The target is a DUF2508 domain-containing protein from Eubacteriales: MSLKNNFNFAAYDDNSNQLSEEEFLLKNIEIAKRALDTAYSNFDIVTDPELIDSCIYEVKAMQLKYEYLINQAKQMNIIAKIQ

The starting design is a 94-residue minibinder: MSNEELKEEMSKVLDRLRSFIEREFKDSVSLEYYELVLDSIVDSLNDAETEEDIDDFLTRAKGHLKLIKVLMGDNEELEELMKEVEEIEDRYKS

This is the structural model for those sequences.
């Protein structure tokens, strides 16, 4: 049965799935934000030239993950909930 | 070059860098972090009082510019700004 055929049940099953997906997405965004903040903090204090590049690429990895999750939140129209 | 002269020249470069980032990333969800990087660099320059502070600022500024390059990829205007930082550093340390 397609989800289109369950429009009223979408408030029950599909909205429950979307609320669960929203909750997991918001949680993952919070985790990614903390990881990104940590990566920036480590970069900001690094003094060893051999570690500077490692810190830079860690920031890039966390930035890409954070941006991916934010874009998912935009598609779900829940950006206002991230604060 | 004196510490005051370095601060004047670097402040102009950092102003141009901020305008560049705000223009290039105005619709990016990552703009807030690019602004944080700039604020950290600007604070380091404004708080610098000694040659050691200036050397620390230059090390941090070059590291942060490298980070921006990795995050955004190749860009001619960014490369020009990075060259200006290196040229100012060379005059300061000569």
């Amino acid at each position: 049965m397609s989800l289109k055929n369950n429009f009223n049940f979408a408030a029950y099953d599909d909205n429950s799935n979307q609320l669960s997906e929203e909750e997991f997405l918001l949680k993952n965004i919070e985790i990614a934000k903390r990881a990104l903040d940590t990566a920036y903090s480590n970069f900001d204090i690094v003094t060893d030239p051999e570690l500077i590049d490692s810190c830079i690429y860690e920031v890039k990895a966390m930035q890409l993950k954070y941006e991916y999750l934010i874009n998912q939140a935009k598609q779900m129209n829940i950006i206002a909930k991230i604060q | 070059m004196s510490n005051e002269e370095l601060k004047e020249e670097m402040s102009k470069v950092l102003d141009r860098l901020r305008s560049f980032i705000e223009r290039e990333f105005k619709d990016s969800v990552s703009l807030e972090y690019y602004e944080l990087v700039l604020d950290s660099i600007v604070d380091s320059l404004n708080d610098a009082e000694t040659e050691e502070d200036i050397d620390d600022f230059l090390t941090r500024a070059k590291g942060h510019l490298k980070l921006i390059k990795v995050l955004m990829g190749d860009n001619e205007e960014l490369e020009e700004l990075m060259k200006e930082v290196e040229e100012i550093e060379d005059r300061y340390k000569s």

The site is mostly helical. The target's Tyr40, Phe43, Ile56 and Val59 form a hydrophobic patch, bordered by the charged Lys33, Asp37, Asp44, Asp53 and Lys60, and the binder meets it with its second and third helices. All structures and binding effects here are computed predictions, not measurements. Each step makes substitutions in the incumbent, the best binder so far.

What happens on changing tyrosine 33 to arginine? Predicted binding is weaker. On the binder's second helix, Tyr33 hydrogen-bonds to the target's Lys33 and Asp37 and rests against Leu36 and Tyr40. Arginine keeps the latter two contacts and forms a salt bridge with Asp37, but loses Lys33, perhaps because like charges repel.

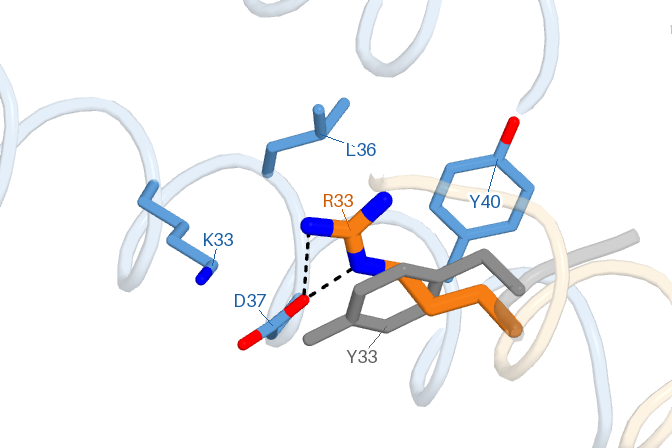
Tyrosine 33 (gray) to arginine (orange), with the target's Lys33, Leu36, Asp37 and Tyr40 in blue. Here and below, any dashes link polar atoms that lie close in one sampled model; only those that persist from model to model count as bonds in the text.

What about arginine 60 to asparagine with leucine 67 to isoleucine, both on the third helix? The pair is expected to reduce affinity sharply. Arg60 makes a salt bridge with the target's Asp44, while Leu67 sits in the hydrophobic patch. The variant cannot be placed reliably on the target, and either substitution could be responsible.

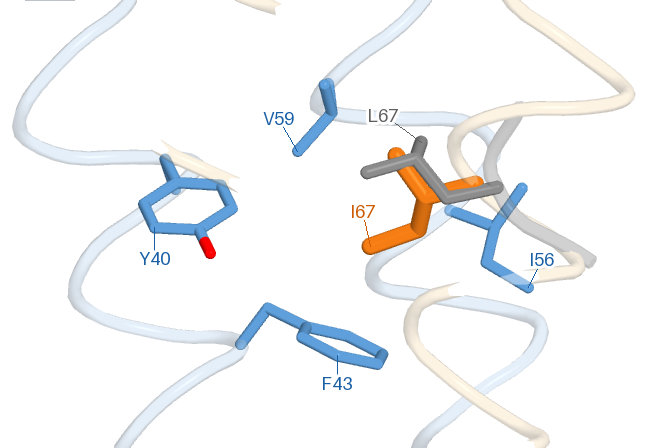
Leucine 67 to isoleucine, with the target's Tyr40, Phe43, Ile56 and Val59.

How does leucine 67 to arginine fare alone? Predicted binding is far weaker, and no dependable bound arrangement emerges. The likely cause is the cost of burying a charge among the target's nonpolar side chains.

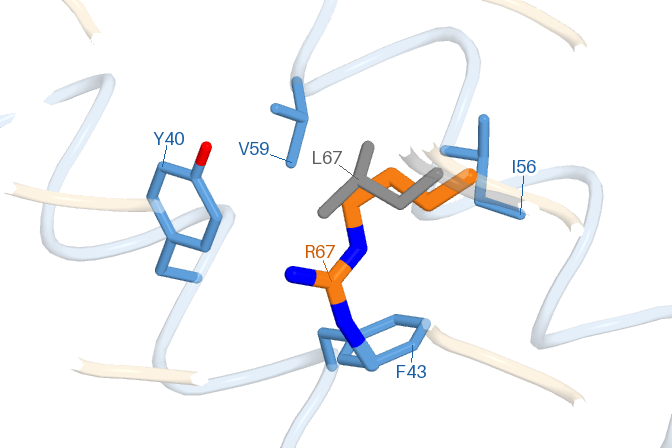
Leucine 67 to arginine, with the target's Tyr40, Phe43, Ile56 and Val59.

What comes of glutamate 32 to glycine plus methionine 82 to arginine? This step is predicted to strengthen binding, and both substitutions enter the incumbent. Glycine gives up a salt bridge to the target's Lys33, while position 82, on the fourth helix, has no lasting target contact before or after. Among other shifts, the binder's Tyr34, Val37 and Thr59 pick up the target's Tyr40, Phe43 and Thr47, respectively. That resettling may explain the gain, but neither substitution can claim it alone.

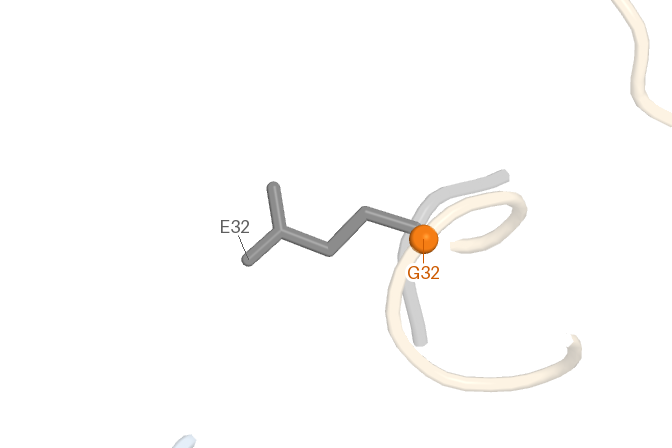
Glutamate 32 to glycine, with no target residue near enough to show.

And histidine 64 to leucine, on the third helix? It is expected to enhance affinity, and it carries forward. Histidine only grazes the target's Phe43, whereas leucine packs against the ring, plausibly giving it a better nonpolar partner.

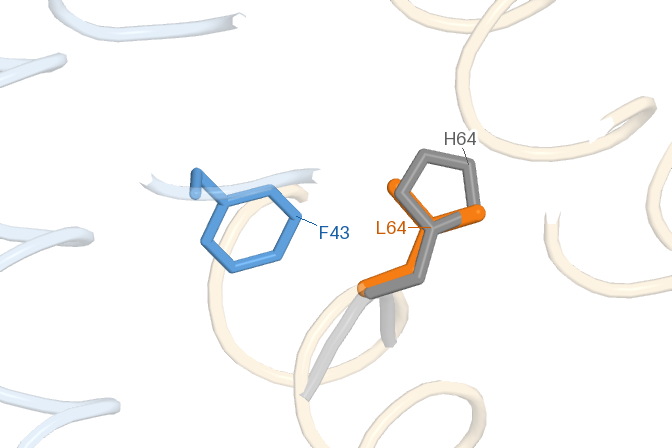
Histidine 64 to leucine, beside the target's Phe43.

What do valine 29 to alanine and leucine 67 to glutamine do together? They are predicted to weaken binding greatly. In the incumbent, the loop residue Val29 touches the target's Gln63 and Tyr66. The variant's contacts are uncertain, but it shortens that side chain and offers the hydrophobic patch a polar amide, and both could hurt.

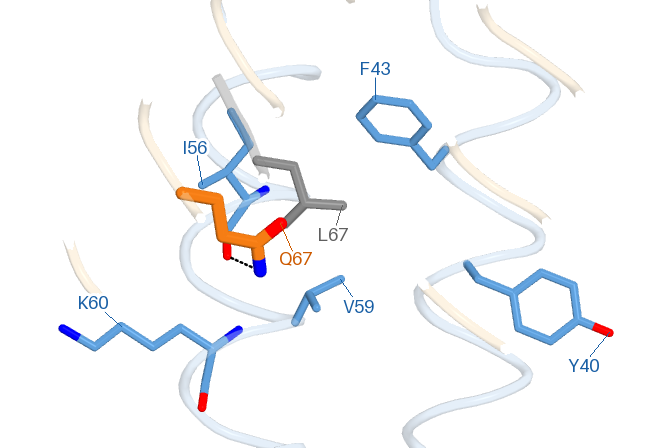
Leucine 67 to glutamine, with the target's Tyr40, Phe43, Ile56 and Val59.

How about tyrosine 34 to phenylalanine with leucine 71 to tyrosine? Predicted binding is weaker. Phe34 still meets the target's Tyr40. Tyr71 keeps leucine's contacts with the target's Lys60 and Gln63, adding Val59 and a hydrogen bond to Tyr40. However, the binder's Leu64 loses the target's Phe43, which may outweigh those additions.

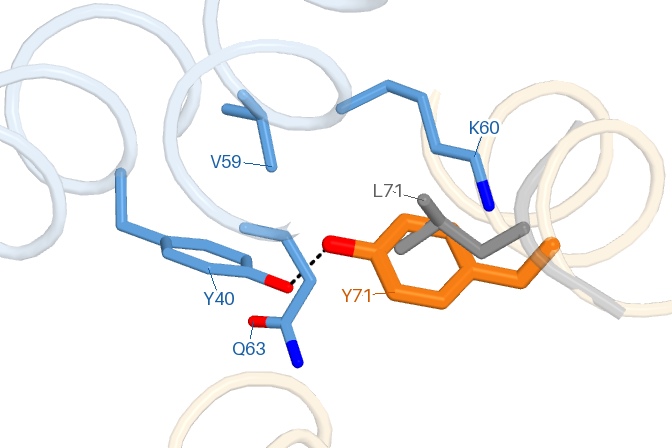
Leucine 71 to tyrosine, with the target's Tyr40, Val59, Lys60 and Gln63.

What follows from leucine 67 to phenylalanine and valine 70 to leucine? This step is expected to reduce affinity substantially. Phe67 touches the same patch as leucine, but position 70 loses the target's Ile56 while keeping Tyr57 and Lys60. The larger side chains may be crowding a snug interface.

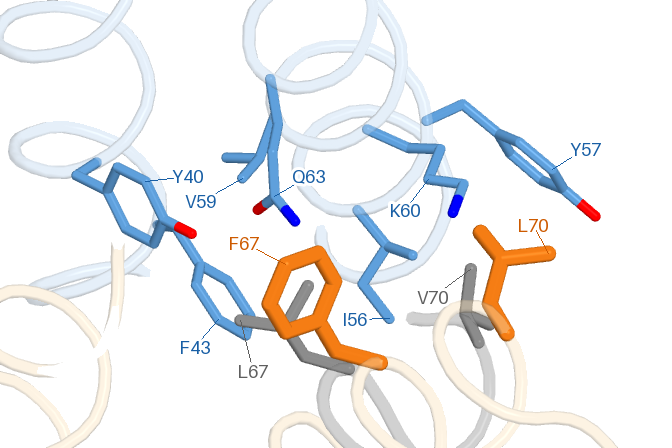
Leucine 67 to phenylalanine and valine 70 to leucine, with target residues including Phe43, Ile56, Tyr57 and Lys60.

What is the effect of valine 29 to isoleucine with phenylalanine 57 to valine? Predicted binding is essentially unchanged, so the incumbent stays. Position 29 trades the target's Gln63 for Lys33 and retains Tyr66. The binder's position 57 has no persistent target contact in either form.

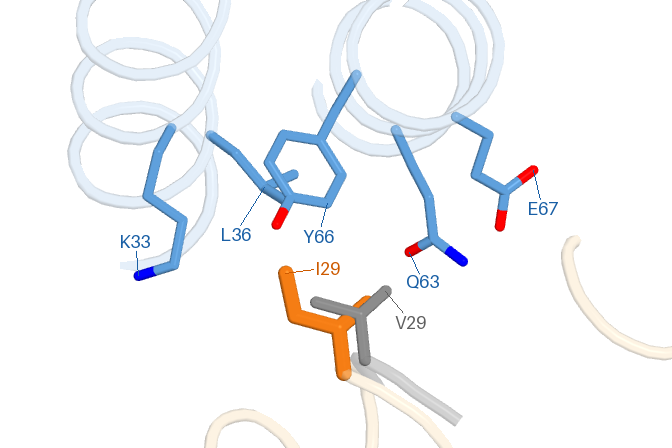
Valine 29 to isoleucine, near the target's Lys33, Gln63 and Tyr66.

Where do aspartate 55 to asparagine and leucine 64 to histidine lead? They are predicted to weaken binding. Neither residue at 55 engages the target consistently, while the restored histidine only brushes the target's Phe43. Given the earlier single substitution at 64, that reversal is the likelier cause.

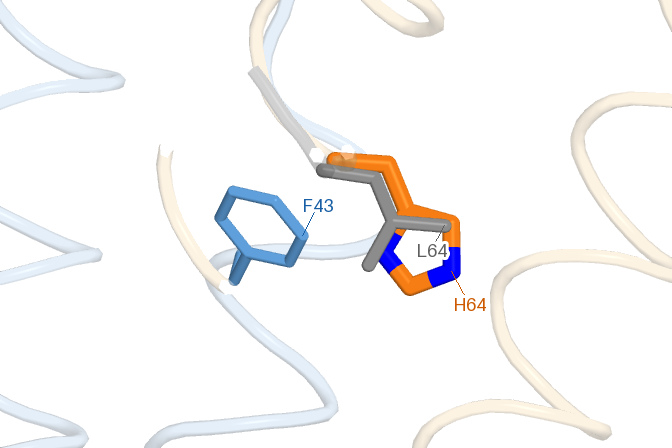
Leucine 64 to histidine, beside the target's Phe43.

What about valine 29 to tryptophan and valine 70 to tyrosine? Predicted binding is much weaker. Trp29 adds the target's Leu36 and Glu67, and Tyr70 keeps valine's partners. Yet the binder's Ser30 and Leu71 both lose the target's Gln63, suggesting that the bulky rings displace their neighbors.

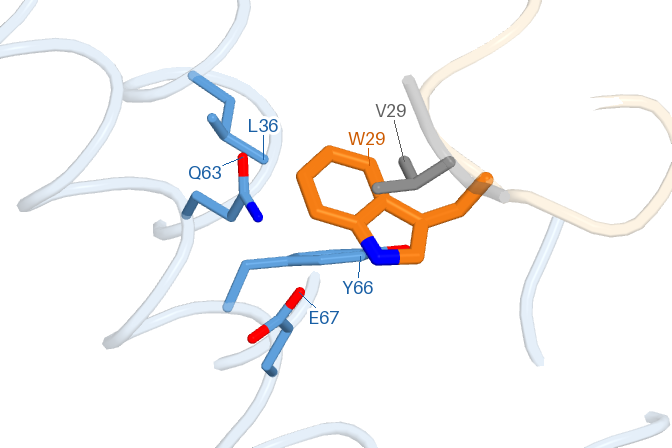
Valine 29 to tryptophan, with the target's Leu36, Gln63, Tyr66 and Glu67.

How does lysine 66 to leucine fare alongside leucine 67 to phenylalanine? The pair is expected to reduce affinity greatly, and it yields no trustworthy model of the complex. Lys66 lies against the target's Ile56 and forms a salt bridge with Asp53. Leucine cannot make that bridge, though its effect is inseparable from that of the ring next door.

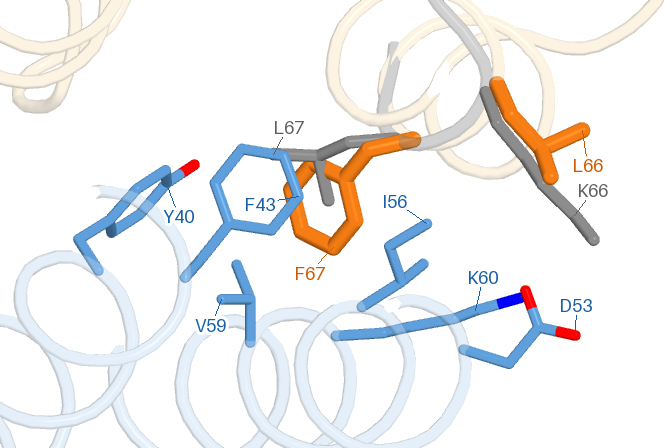
Lysine 66 to leucine and leucine 67 to phenylalanine, overlaid on the incumbent's pose near the target's Phe43, Asp53 and Ile56.

What do threonine 59 to tyrosine and valine 70 to phenylalanine bring? Predicted binding is far weaker. Both keep their partners, and Tyr59 adds a hydrogen bond to the backbone of the target's Asp48. But the binder's Asp56 and Arg60 lose the target's Thr47, and Leu64 parts from the target's Phe43, as if the added bulk props the third helix away.

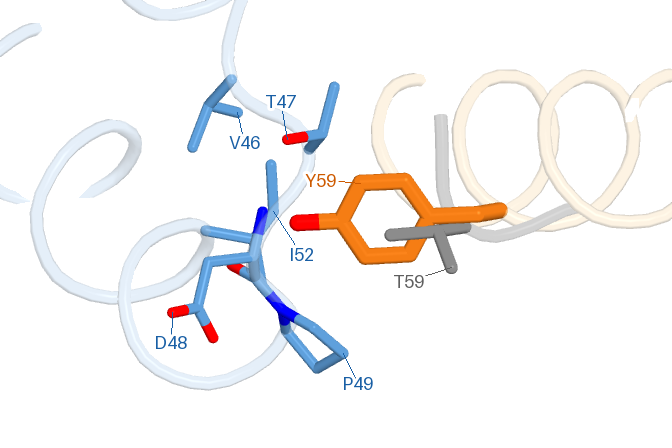
Threonine 59 to tyrosine, with the target's Thr47, Asp48, Pro49 and Ile52.

And tyrosine 34 to valine with valine 37 to phenylalanine? This step is predicted to weaken binding. Val34 hardly reaches the target's Tyr40, while Phe37 retains the target's Phe43 and Asp44. The binder's Ser40 loses its hydrogen bond to Asp44, and packing against the target's Thr47 thins, either of which may contribute.

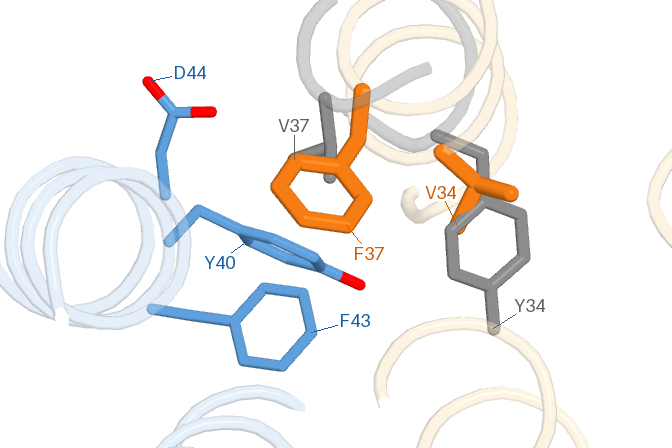
Tyrosine 34 to valine and valine 37 to phenylalanine, with the target's Tyr40, Phe43 and Asp44.

What happens with tyrosine 33 to aspartate and glutamate 35 to leucine? They are expected to reduce affinity. The binder docks differently, with Asp33 abandoning tyrosine's partners for the target's Tyr57 and a salt bridge to Lys60. Position 35 holds no regular contact either way.

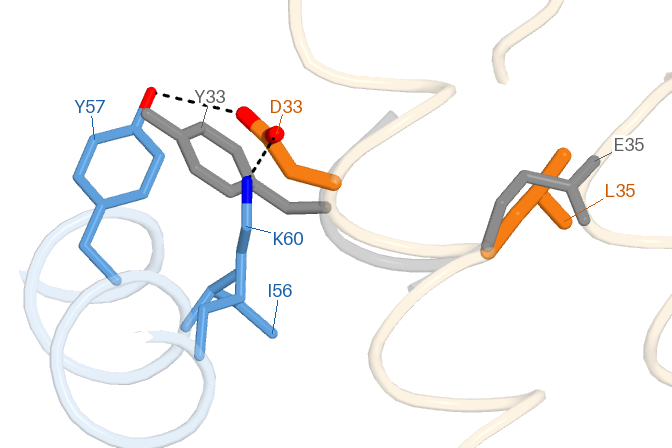
Tyrosine 33 to aspartate and glutamate 35 to leucine, in the new pose by the target's Ile56, Tyr57 and Lys60.

What does tyrosine 33 to glycine do by itself? Predicted binding is weaker. The hydrogen bonds to the target's Lys33 and Asp37 vanish, and only a faint touch on Tyr40 remains, suggesting that tyrosine's hydroxyl and ring are both useful.

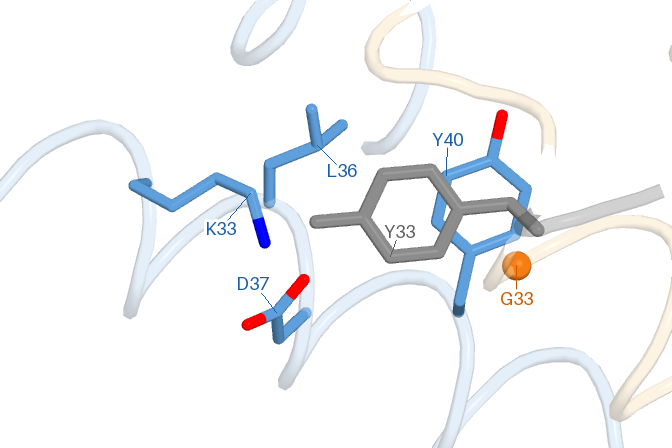
Tyrosine 33 to glycine, with the target's Lys33, Leu36, Asp37 and Tyr40.

How about tyrosine 34 to leucine with threonine 59 to asparagine? The pair is expected to enhance affinity, and both join the incumbent. Leu34 largely lets go of the target's Tyr40. Where threonine rests against the target's Thr47, Pro49 and Ile52, Asn59 keeps Pro49 and hydrogen-bonds to the Thr47 backbone. The binder's Asp56 also gains a hydrogen bond to Thr47. Better polar pairing with this loop may be the reason, though neither substitution is tested alone.

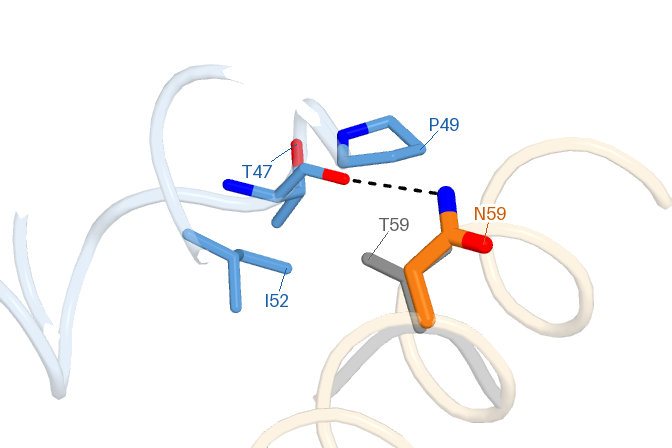
Threonine 59 to asparagine, with the target's Thr47, Pro49 and Ile52.

That incumbent is the best design overall, carrying Gly32, Leu34, Asn59, Leu64 and Arg82, and its predicted binding is far stronger than the starting design's: MSNEELKEEMSKVLDRLRSFIEREFKDSVSLGYLELVLDSIVDSLNDAETEEDIDDFLNRAKGLLKLIKVLMGDNEELEELRKEVEEIEDRYKS

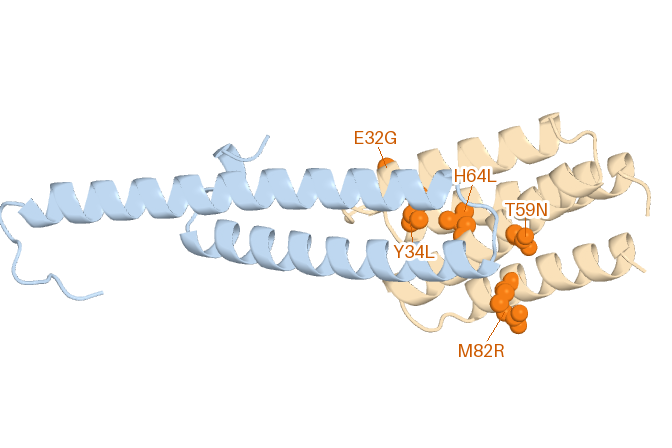
The final complex, with the target pale blue, the binder pale orange and the substituted side chains as orange spheres.

For this target, the predictions favor modestly sized aliphatic side chains along the binder's third helix: Leu64 against the target's Phe43, Leu67 against its Phe43, Ile56 and Val59, and Val70 against its Ile56, Tyr57 and Lys60. On the second helix they favor Tyr33, which combines packing with hydrogen bonds to the target's Lys33 and Asp37. Single substitutions support the choices at 33, 64 and 67, while the case for 70 rests on pairs.

Around that core, the modelled contacts suggest keeping positive Arg60 and Lys66 opposite the target's Asp44 and Asp53, and small hydrogen-bonding residues at 56 and 59 facing its Thr47. The predictions argue against charged or polar residues at 67, giving up Tyr33, and extra bulk at 67, 70 or 71, where a larger side chain can keep its own contacts while others are lost nearby.